Mutating a nanobody against an HPt domain

The target is a histidine-containing phosphotransfer (HPt) domain-containing protein from Lachnospiraceae: MSELLDKCKAYGADVTGAMERFMDDEELYEMCLEQFADDPGFAGLEKAVGEKQYKEAFEHAHALKGVAGNLGLTPLFEAVCELVEPLRAEDYSNIDAEYARIEEERERLNKLIGR

The starting nanobody, numbered sequentially like the target: QVQLVESGGGLVQAGDSLRLSCAASGRIYSHLNPGWFRQALGKEREFVAVIISSDGSTYYTDSVKGRFTISRDNAKNTVYLQMNSLKPEDTAVYYCARFFNLGDDGPFEYIIVLYWGQGTQVTVSS

Predicted complex (target, then binder):
Amino acid sequence: MSELLDKCKAYGADVTGAMERFMDDEELYEMCLEQFADDPGFAGLEKAVGEKQYKEAFEHAHALKGVAGNLGLTPLFEAVCELVEPLRAEDYSNIDAEYARIEEERERLNKLIGR
Amino acid sequence: QVQLVESGGGLVQAGDSLRLSCAASGRIYSHLNPGWFRQALGKEREFVAVIISSDGSTYYTDSVKGRFTISRDNAKNTVYLQMNSLKPEDTAVYYCARFFNLGDDGPFEYIIVLYWGQGTQVTVSS
């Protein structure tokens, strides 16, 4: 088990559950994790929220949720869910606070992968 | 290190055909799906075609079905995109890619692209 995978487990990621999708290929999982940290959906979400383009924000957040869930990144997945559901319901009353939670978890992901 | 190099782009007239090639160097994980994406000026990069590595099945975006065919030659480590009946709307930079599909249903539910080529321009004039 690599040092990165041990850090992911300590972070709260469900690495064991995610490994089934990666056919137990730890190197593949690590590569996918690093590429996800650079997913343009994060910048797209930031821009859409800042410009109050909430339909576009929903599309970015929904995609990020699916990838985070499949990677087993439970803390980030939960933060994204907390934004996705208000956006789906067109309830924009607390979007900035909900988005801020995602940025916090993104920062934790970046530290986790050595950024 | 994996490098993907596209070739075969160019300027053609509507109705013409082109064949794009994507040669890979280096080791490619057997689980990655070879595919093609394209990006028109001022638009987001979009999916065009994929071969599912596990069973060889192919999928296409709706706008190219029946006109484009993805194929591969494993001996040459090369993936192709045959583009027939080209339209001005097909004008874009075409990128070959190797990506991993995370979703349970379909090749595009959730994806991570691990390798991109540098792109080849296809321009279709009316």
């Amino acid at each position: 088990m690599s040092e990165l995978l041990d850090k992911c487990k300590a972070y709260g990621a469900d690495v064991t559950g995610a490994m089934e999708r990666f056919m137990d290929d730890e190197e593949l999982y690590e590569m996918c994790l690093e590429q996800f940290a650079d997913d343009p959906g994060f910048a797209g979400l930031e821009k859409a929220v800042g410009e109050k383009q909430y339909k576009e924000a929903f599309e970015h957040a929904h995609a990020l949720k699916g990838v985070a869930g499949n990677l087993g990144l439970t803390p980030l997945f939960e933060a994204v869910c907390e934004l996705v559901e208000p956006l789906r319901a067109e309830d924009y009353s607390n979007i900035d606070a909900e988005y801020a939670r995602i940025e916090e978890e993104r920062e934790r992901l970046n530290k986790l992968i050595g950024r | 290190q994996v490098q993907l190099v596209e070739s075969g782009g160019g300027l053609v007239q509507a109705g013409d055909s082109l064949r794009l090639s994507c040669a890979a160097s280096g080791r490619i994980y057997s689980h990655l799906n070879p595919g093609w994406f394209r990006q028109a000026l001022g638009k987001e990069r979009e999916f065009v075609a994929v071969i599912i590595s596990s069973d060889g099945s192919t999928y296409y975006t709706d706008s190219v079905k029946g006109r484009f065919t993805i194929s591969r030659d494993n001996a040459k480590n090369t993936v192709y995109l045959q583009m027939n009946s080209l339209k001005p709307e097909d004008t874009a930079v075409y990128y070959c890619a190797r990506f991993f599909n995370l979703g349970d249903d379909g090749p595009f539910e959730y994806i991570i692209v691990l390798y991109w080529g540098q792109g080849t321009q296809v321009t279709v004039s009316s």

Every structure and binding change here is a computer's prediction, not an observation.

Round 1. Problem: Is binding to the target enhanced by L102->I + L114->N? Solution: No, it is predicted to fall sharply. In the binder's CDR3 loop, L102 lies against the target's F22, V67 and N70, and L114 against its M31, C32 and Q35. The variant has no reliable modelled position. Reshaping one leucine and making the other polar may spoil a largely greasy fit.

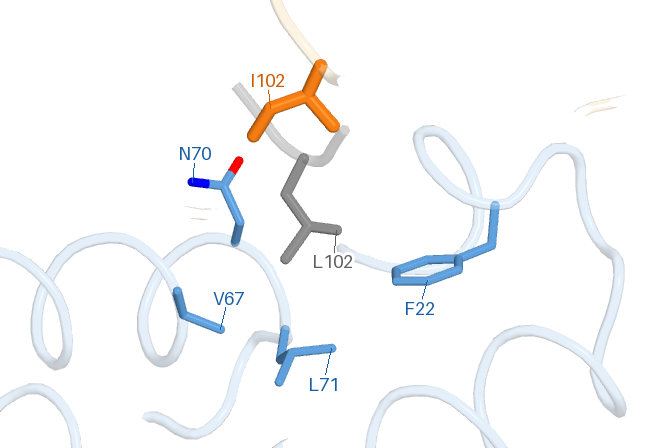
L102->I, overlaid on the earlier pose near the target's F22, V67 and N70, with the old side chain gray, the new one orange and the target blue. The close-ups each come from a single predicted structure, whose polar contacts are dashed; only those that persist from model to model count as bonds in the text.

Round 2. Problem: With F100->L + Y110->I, is binding tightened or loosened? Solution: Loosened, by the look of the prediction. In CDR3, F100 nestles among the target's F22, M23, L28 and C32, while Y110 covers its G66 and V67. Both replacements stay hydrophobic, but their placement is uncertain, so contacts cannot explain the loss.

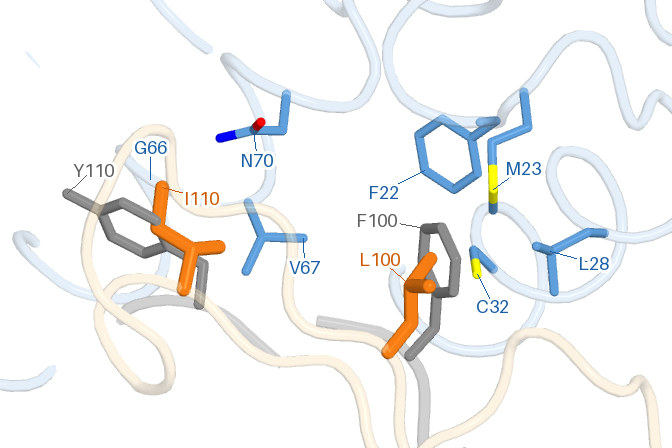
F100->L + Y110->I beside the target's F22, L28, C32, G66 and V67.

Round 3. Problem: True or false: V113->I + Y115->R would boost affinity for the target. Solution: False; predicted affinity drops steeply. At the end of CDR3, V113 grazes the target's Q35 and Y115 rests on its M31. No dependable pose emerges, and either mutation could be responsible.

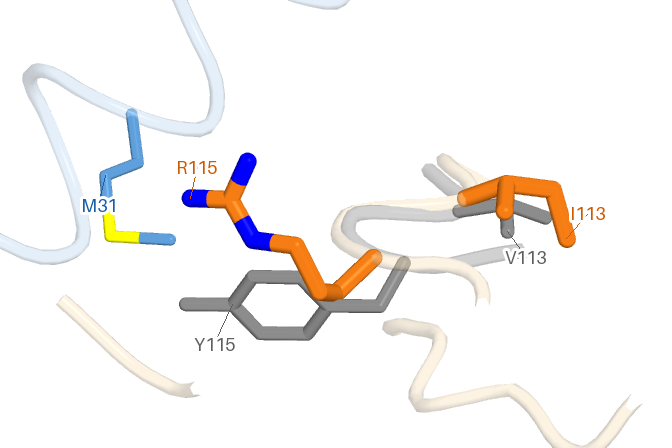
V113->I + Y115->R, with the target's M31.

Round 4. Problem: Does Y29->D + L102->D enhance binding? Solution: No, computed binding is greatly diminished. Y29, in CDR1, hydrogen-bonds to the target's E27 and leans on its M31. The variant cannot be placed confidently, but one aspartate would probably face an acidic patch and the other the oily surface that L102 covers.

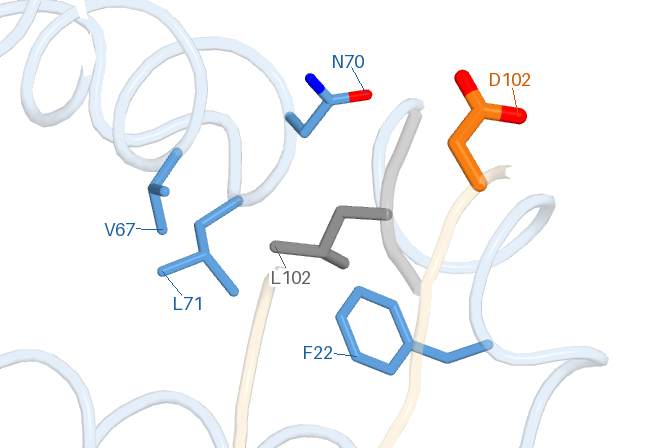
L102->D, overlaid on the earlier pose near the target's F22, V67 and L71.

Round 5. Problem: Does Y110->V + L114->T tighten or loosen binding? Solution: It loosens it considerably in the model. The pose becomes uncertain. Both side chains shrink, perhaps leaving too little to cover the target's G66 and V67 at one spot and its M31 and C32 at the other.

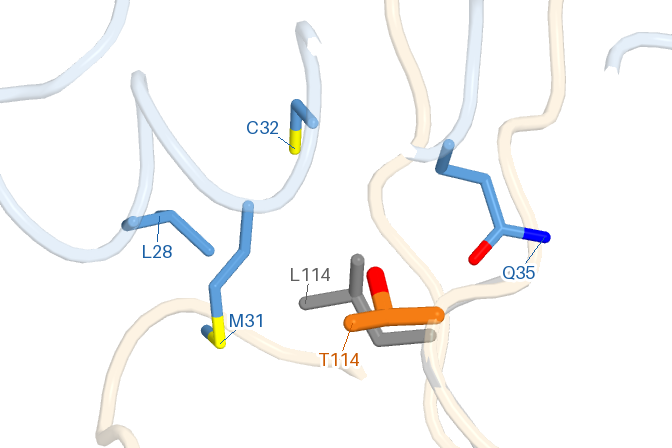
L114->T beside the target's L28, M31, C32 and Q35.

Round 6. Problem: True or false: Y29->N + H31->F would raise affinity. Solution: False; expected affinity goes down. These CDR1 positions start out touching the target's E27 and M31 (from Y29) and its M23 (from H31). The new contacts are unclear, though asparagine offers less packing surface, and phenylalanine gives up histidine's ability to hydrogen-bond.

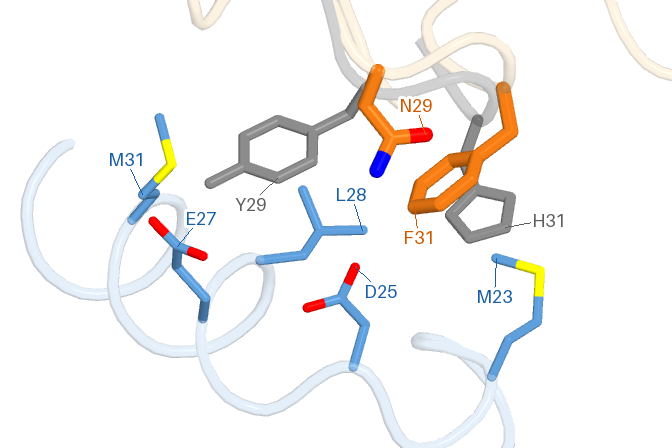
Y29->N + H31->F, overlaid on the earlier pose near the target's M23, D25, E27 and M31.

Round 7. Problem: Is binding enhanced by H31->I + Y115->L? Solution: No, it is predicted to be much weaker. Two rings that lie on target methionines, H31 on M23 and Y115 on M31, become aliphatic chains. No convincing pose results, which suggests that greasiness alone is not enough for this pair.

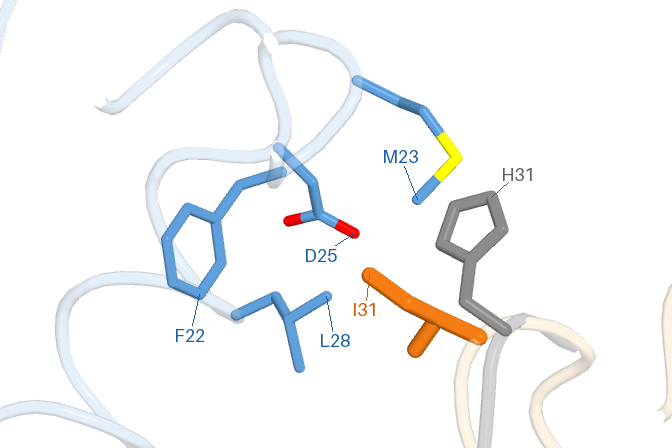
H31->I, overlaid on the earlier pose near the target's F22, M23, D25 and L28.

Round 8. Problem: With Y110->S + V113->H, is binding tightened or loosened? Solution: Greatly loosened, the model suggests, and the pose is unreliable. Serine is probably too small and polar to replace tyrosine over the target's G66 and V67, though the histidine near its Q35 may share the blame.

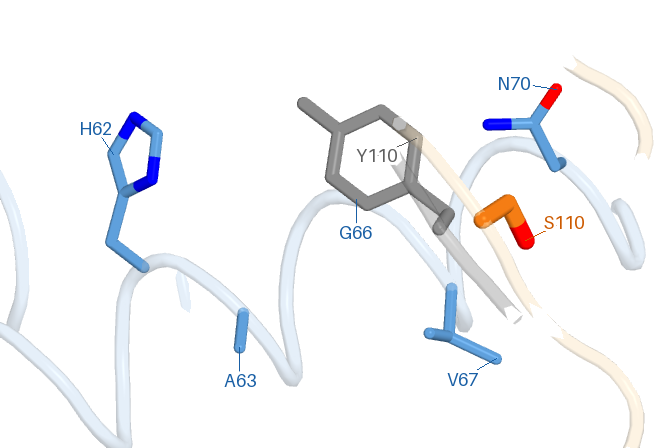
Y110->S, overlaid on the earlier pose near the target's G66, V67 and N70.

Round 9. Problem: True or false: Y29->H would boost affinity. Solution: True, predicted affinity rises substantially. Histidine trades tyrosine's hydrogen bond to the target's E27 for one to its D25, still packs against E27 and M31, and adds L28. The compact polar ring seems to suit this partly acidic, partly greasy spot, even though the binder's Y115 loses most of its contact. This becomes the best design so far.

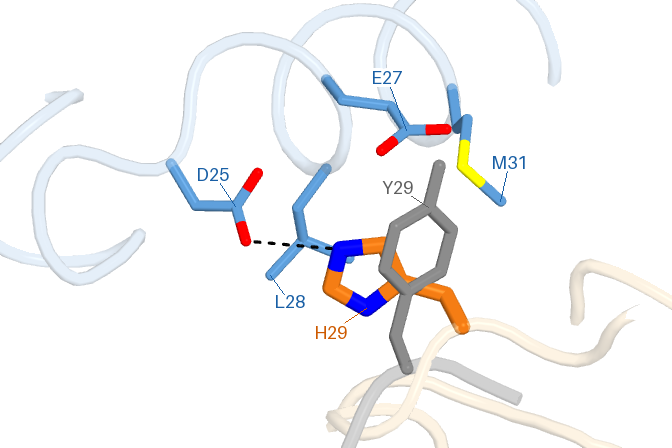
Y29->H beside the target's D25, E27, L28 and M31.

Round 10. Problem: Is binding enhanced by Y115->R? Solution: No, it is essentially unaltered in the model. Tyrosine now only brushes the target's M31, and arginine finds no lasting partner, while the binder's H31 gains packing and a hydrogen bond with the target's D25. The mutation is not kept. Its neutrality hints that V113->I hurt in round 3, although the background differs.

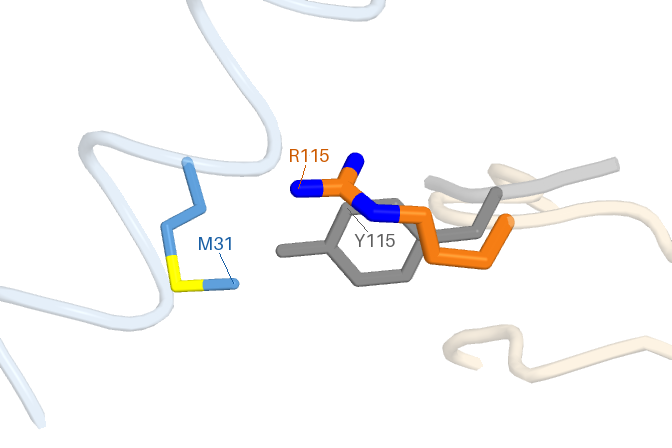
Y115->R near the target's M31.

Round 11. Problem: With L32->D + Y115->W, is binding tightened or loosened? Solution: Much looser, according to the prediction. Tryptophan does settle on the target's M31, but aspartate loses the light touch that CDR1's L32 has with the target's L28 and M31. The binder's H31 also leaves the target's L28, and L114 leaves its Q35. A charge beside this hydrophobic patch is a plausible culprit, though it is not tested alone.

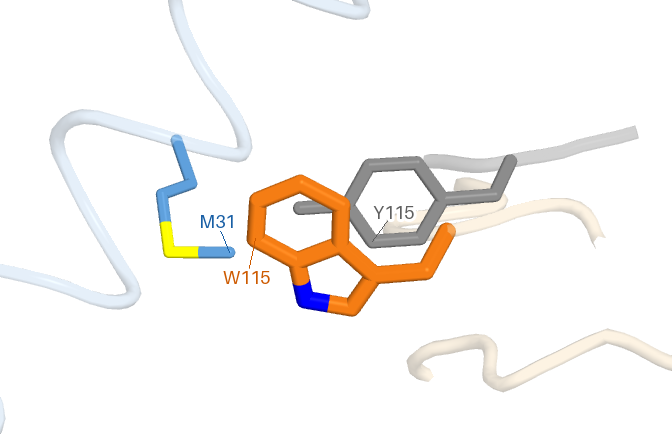
Y115->W near the target's M31.

Round 12. Problem: True or false: S30->P + H31->R would increase affinity. Solution: True, computed affinity goes up. Arginine keeps histidine's packing on the target's M23 and L28 and adds a salt bridge to its D25, as suits a long chain with a positive tip. Position 30 has no steady target contact before or after, but proline may stiffen CDR1, so the credit cannot be divided. Both join the best design so far.

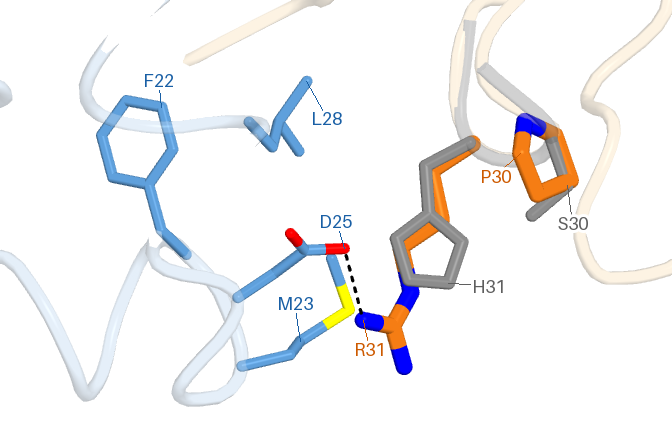
S30->P + H31->R beside the target's M23, D25 and L28.

Round 13. Problem: Is binding enhanced by F100->V + Y110->I? Solution: Yes, the model has it enhanced, and both mutations are carried forward. Valine keeps the target's L28 and C32 but releases its F22 and M23, while isoleucine covers its G66 and V67 as tyrosine did. The binder's R31 gains a hydrogen bond to the target's F22 backbone, perhaps using the vacated room. Round 2 also included Y110->I, so the different outcome may reflect valine versus leucine, or the altered CDR1.

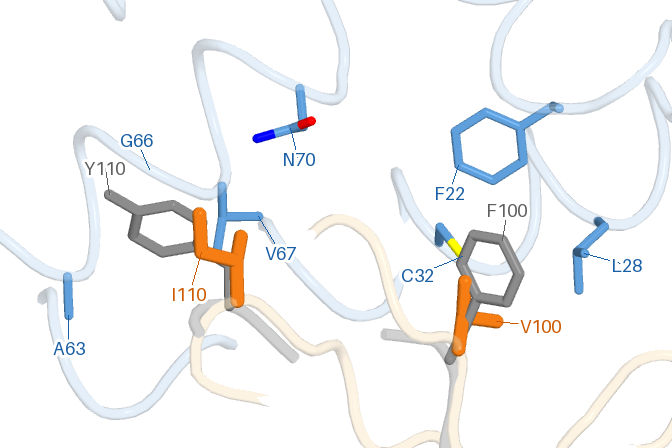
F100->V + Y110->I beside the target's F22, L28, C32, G66 and V67.

Round 14. Problem: Does H29->Y + R31->I tighten or loosen binding? Solution: It is expected to loosen it drastically, and no trustworthy pose remains. Both original side chains grip the target's D25, histidine by a hydrogen bond and arginine by a salt bridge. Replacing them together probably dismantles that polar anchor.

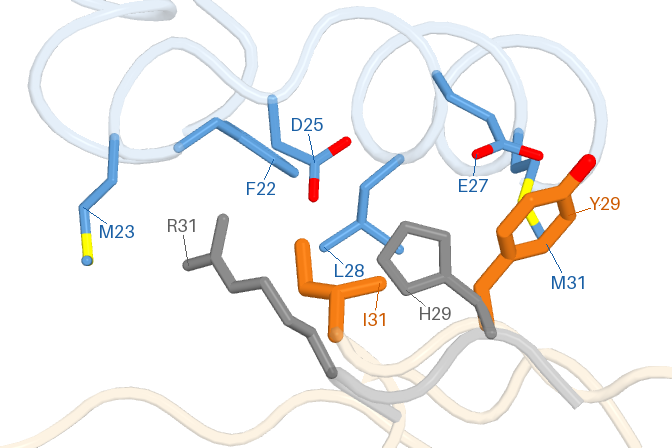
H29->Y + R31->I, overlaid on the earlier pose near the target's F22, D25, E27 and L28.

Round 15. Problem: True or false: D104->G + G106->P would boost affinity. Solution: False; predicted affinity goes down. Neither CDR3 position holds a steady target contact before or after, since D104's initial salt bridge to the target's R21 has already lapsed. Contacts do not explain the loss, but glycine and proline could change the loop's shape.

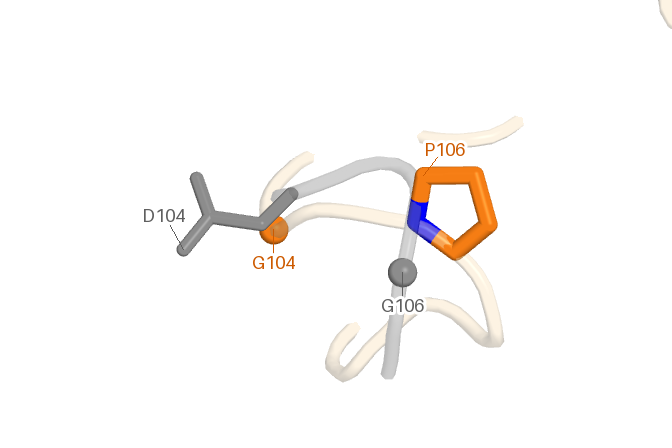
D104->G + G106->P, with no target residue close enough to draw.

Round 16. Problem: Is binding enhanced by S53->A + P107->N? Solution: No, computed binding is about the same. Position 53 in CDR2 and position 107 in CDR3 make no sustained contact with the target in either form, which fits the lack of effect. Neither mutation is kept.

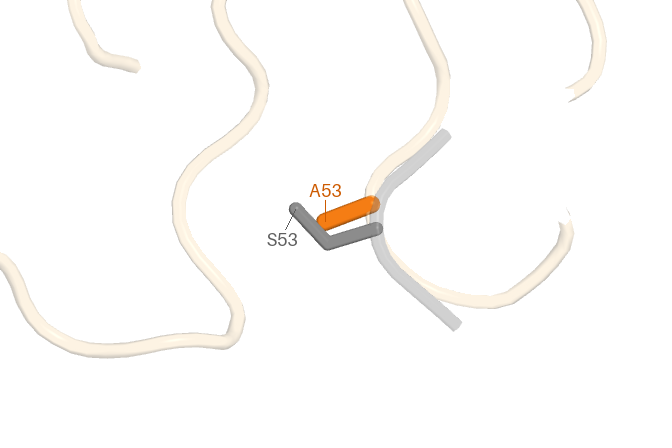
S53->A, with no target residue close enough to draw.

Round 17. Problem: With Y115->Q, is binding tightened or loosened? Solution: Markedly loosened, going by the model. Glutamine gives up tyrosine's faint contact with the target's M31. The binder's L102 slips off the target's V67, while L114 picks up its C32. Arginine lost the same faint contact harmlessly on an earlier design, so these contacts do not readily explain such a large drop.

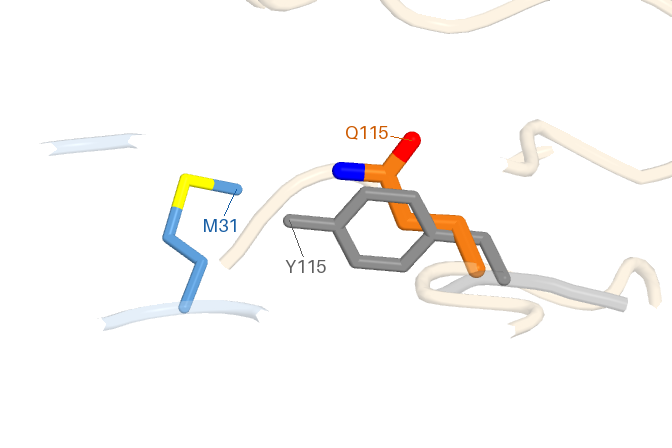
Y115->Q near the target's M31.

Round 18. Problem: True or false: H29->F + L102->F would raise affinity. Solution: False; modelled affinity falls. F29 still packs on the target's E27, L28 and M31 but cannot hydrogen-bond to its D25, and F102 keeps its F22 and N70 but loses V67. The binder's R31 also forfeits its D25 salt bridge, despite a new bond to the target's R21 backbone, and the binder's E44 nears the target's like-charged E56. Either ring could be disturbing the fit.

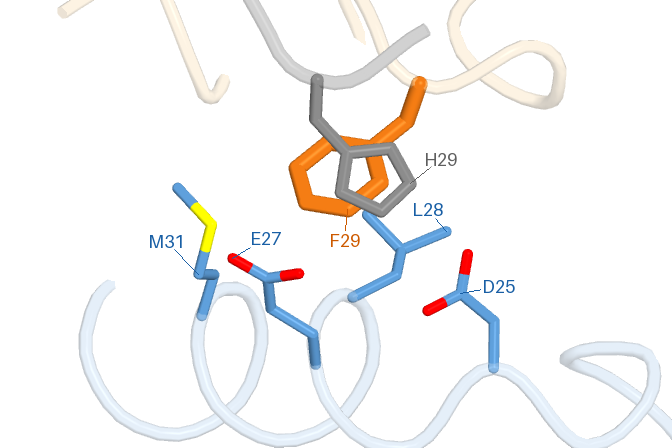
H29->F beside the target's D25, E27, L28 and M31.

The best design overall comes from round 13 and carries Y29->H + S30->P + H31->R + F100->V + Y110->I. It has a confidently modelled interface and is predicted to bind far better than the start.

Its sequence is: QVQLVESGGGLVQAGDSLRLSCAASGRIHPRLNPGWFRQALGKEREFVAVIISSDGSTYYTDSVKGRFTISRDNAKNTVYLQMNSLKPEDTAVYYCARFVNLGDDGPFEIIIVLYWGQGTQVTVSS

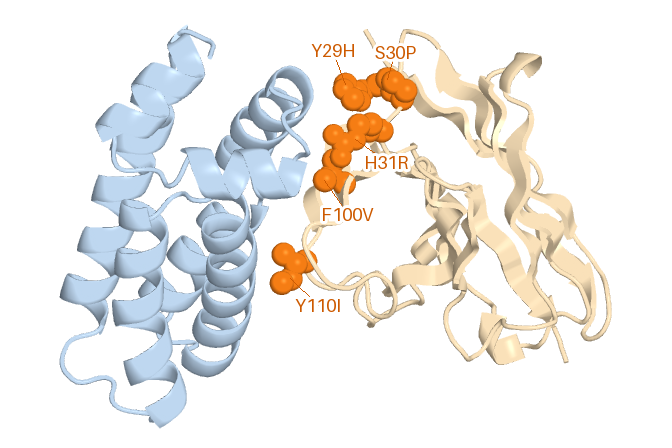
The final complex, with the target pale blue, the binder pale orange and side chains that differ from the start as orange spheres.

So what does this target want? The predictions favor hydrogen-bond donors and positive charge in CDR1, facing its acidic residues. The binder's H29 and R31 both engage the target's D25 while packing on its L28, and the binder's R27 forms a salt bridge with the target's E27.

In CDR3, the predictions favor aliphatic side chains against the target's helices. The binder's V100 meets the target's L28 and C32, L102 meets F22, V67 and N70, and I110 covers G66 and V67. The binder's I112, never mutated, reaches the target's C32, Q35, V67 and L71, while L114 lies on M31 and Q35.

The predictions argue against losing the bonds to the target's D25, placing aspartate at binder positions 29, 32 or 102, and putting small polar residues at 110 or 114, though these warnings come from paired mutations. They also counsel against glutamine at 115, and against assuming that a loop residue is free to change just because it does not touch the target.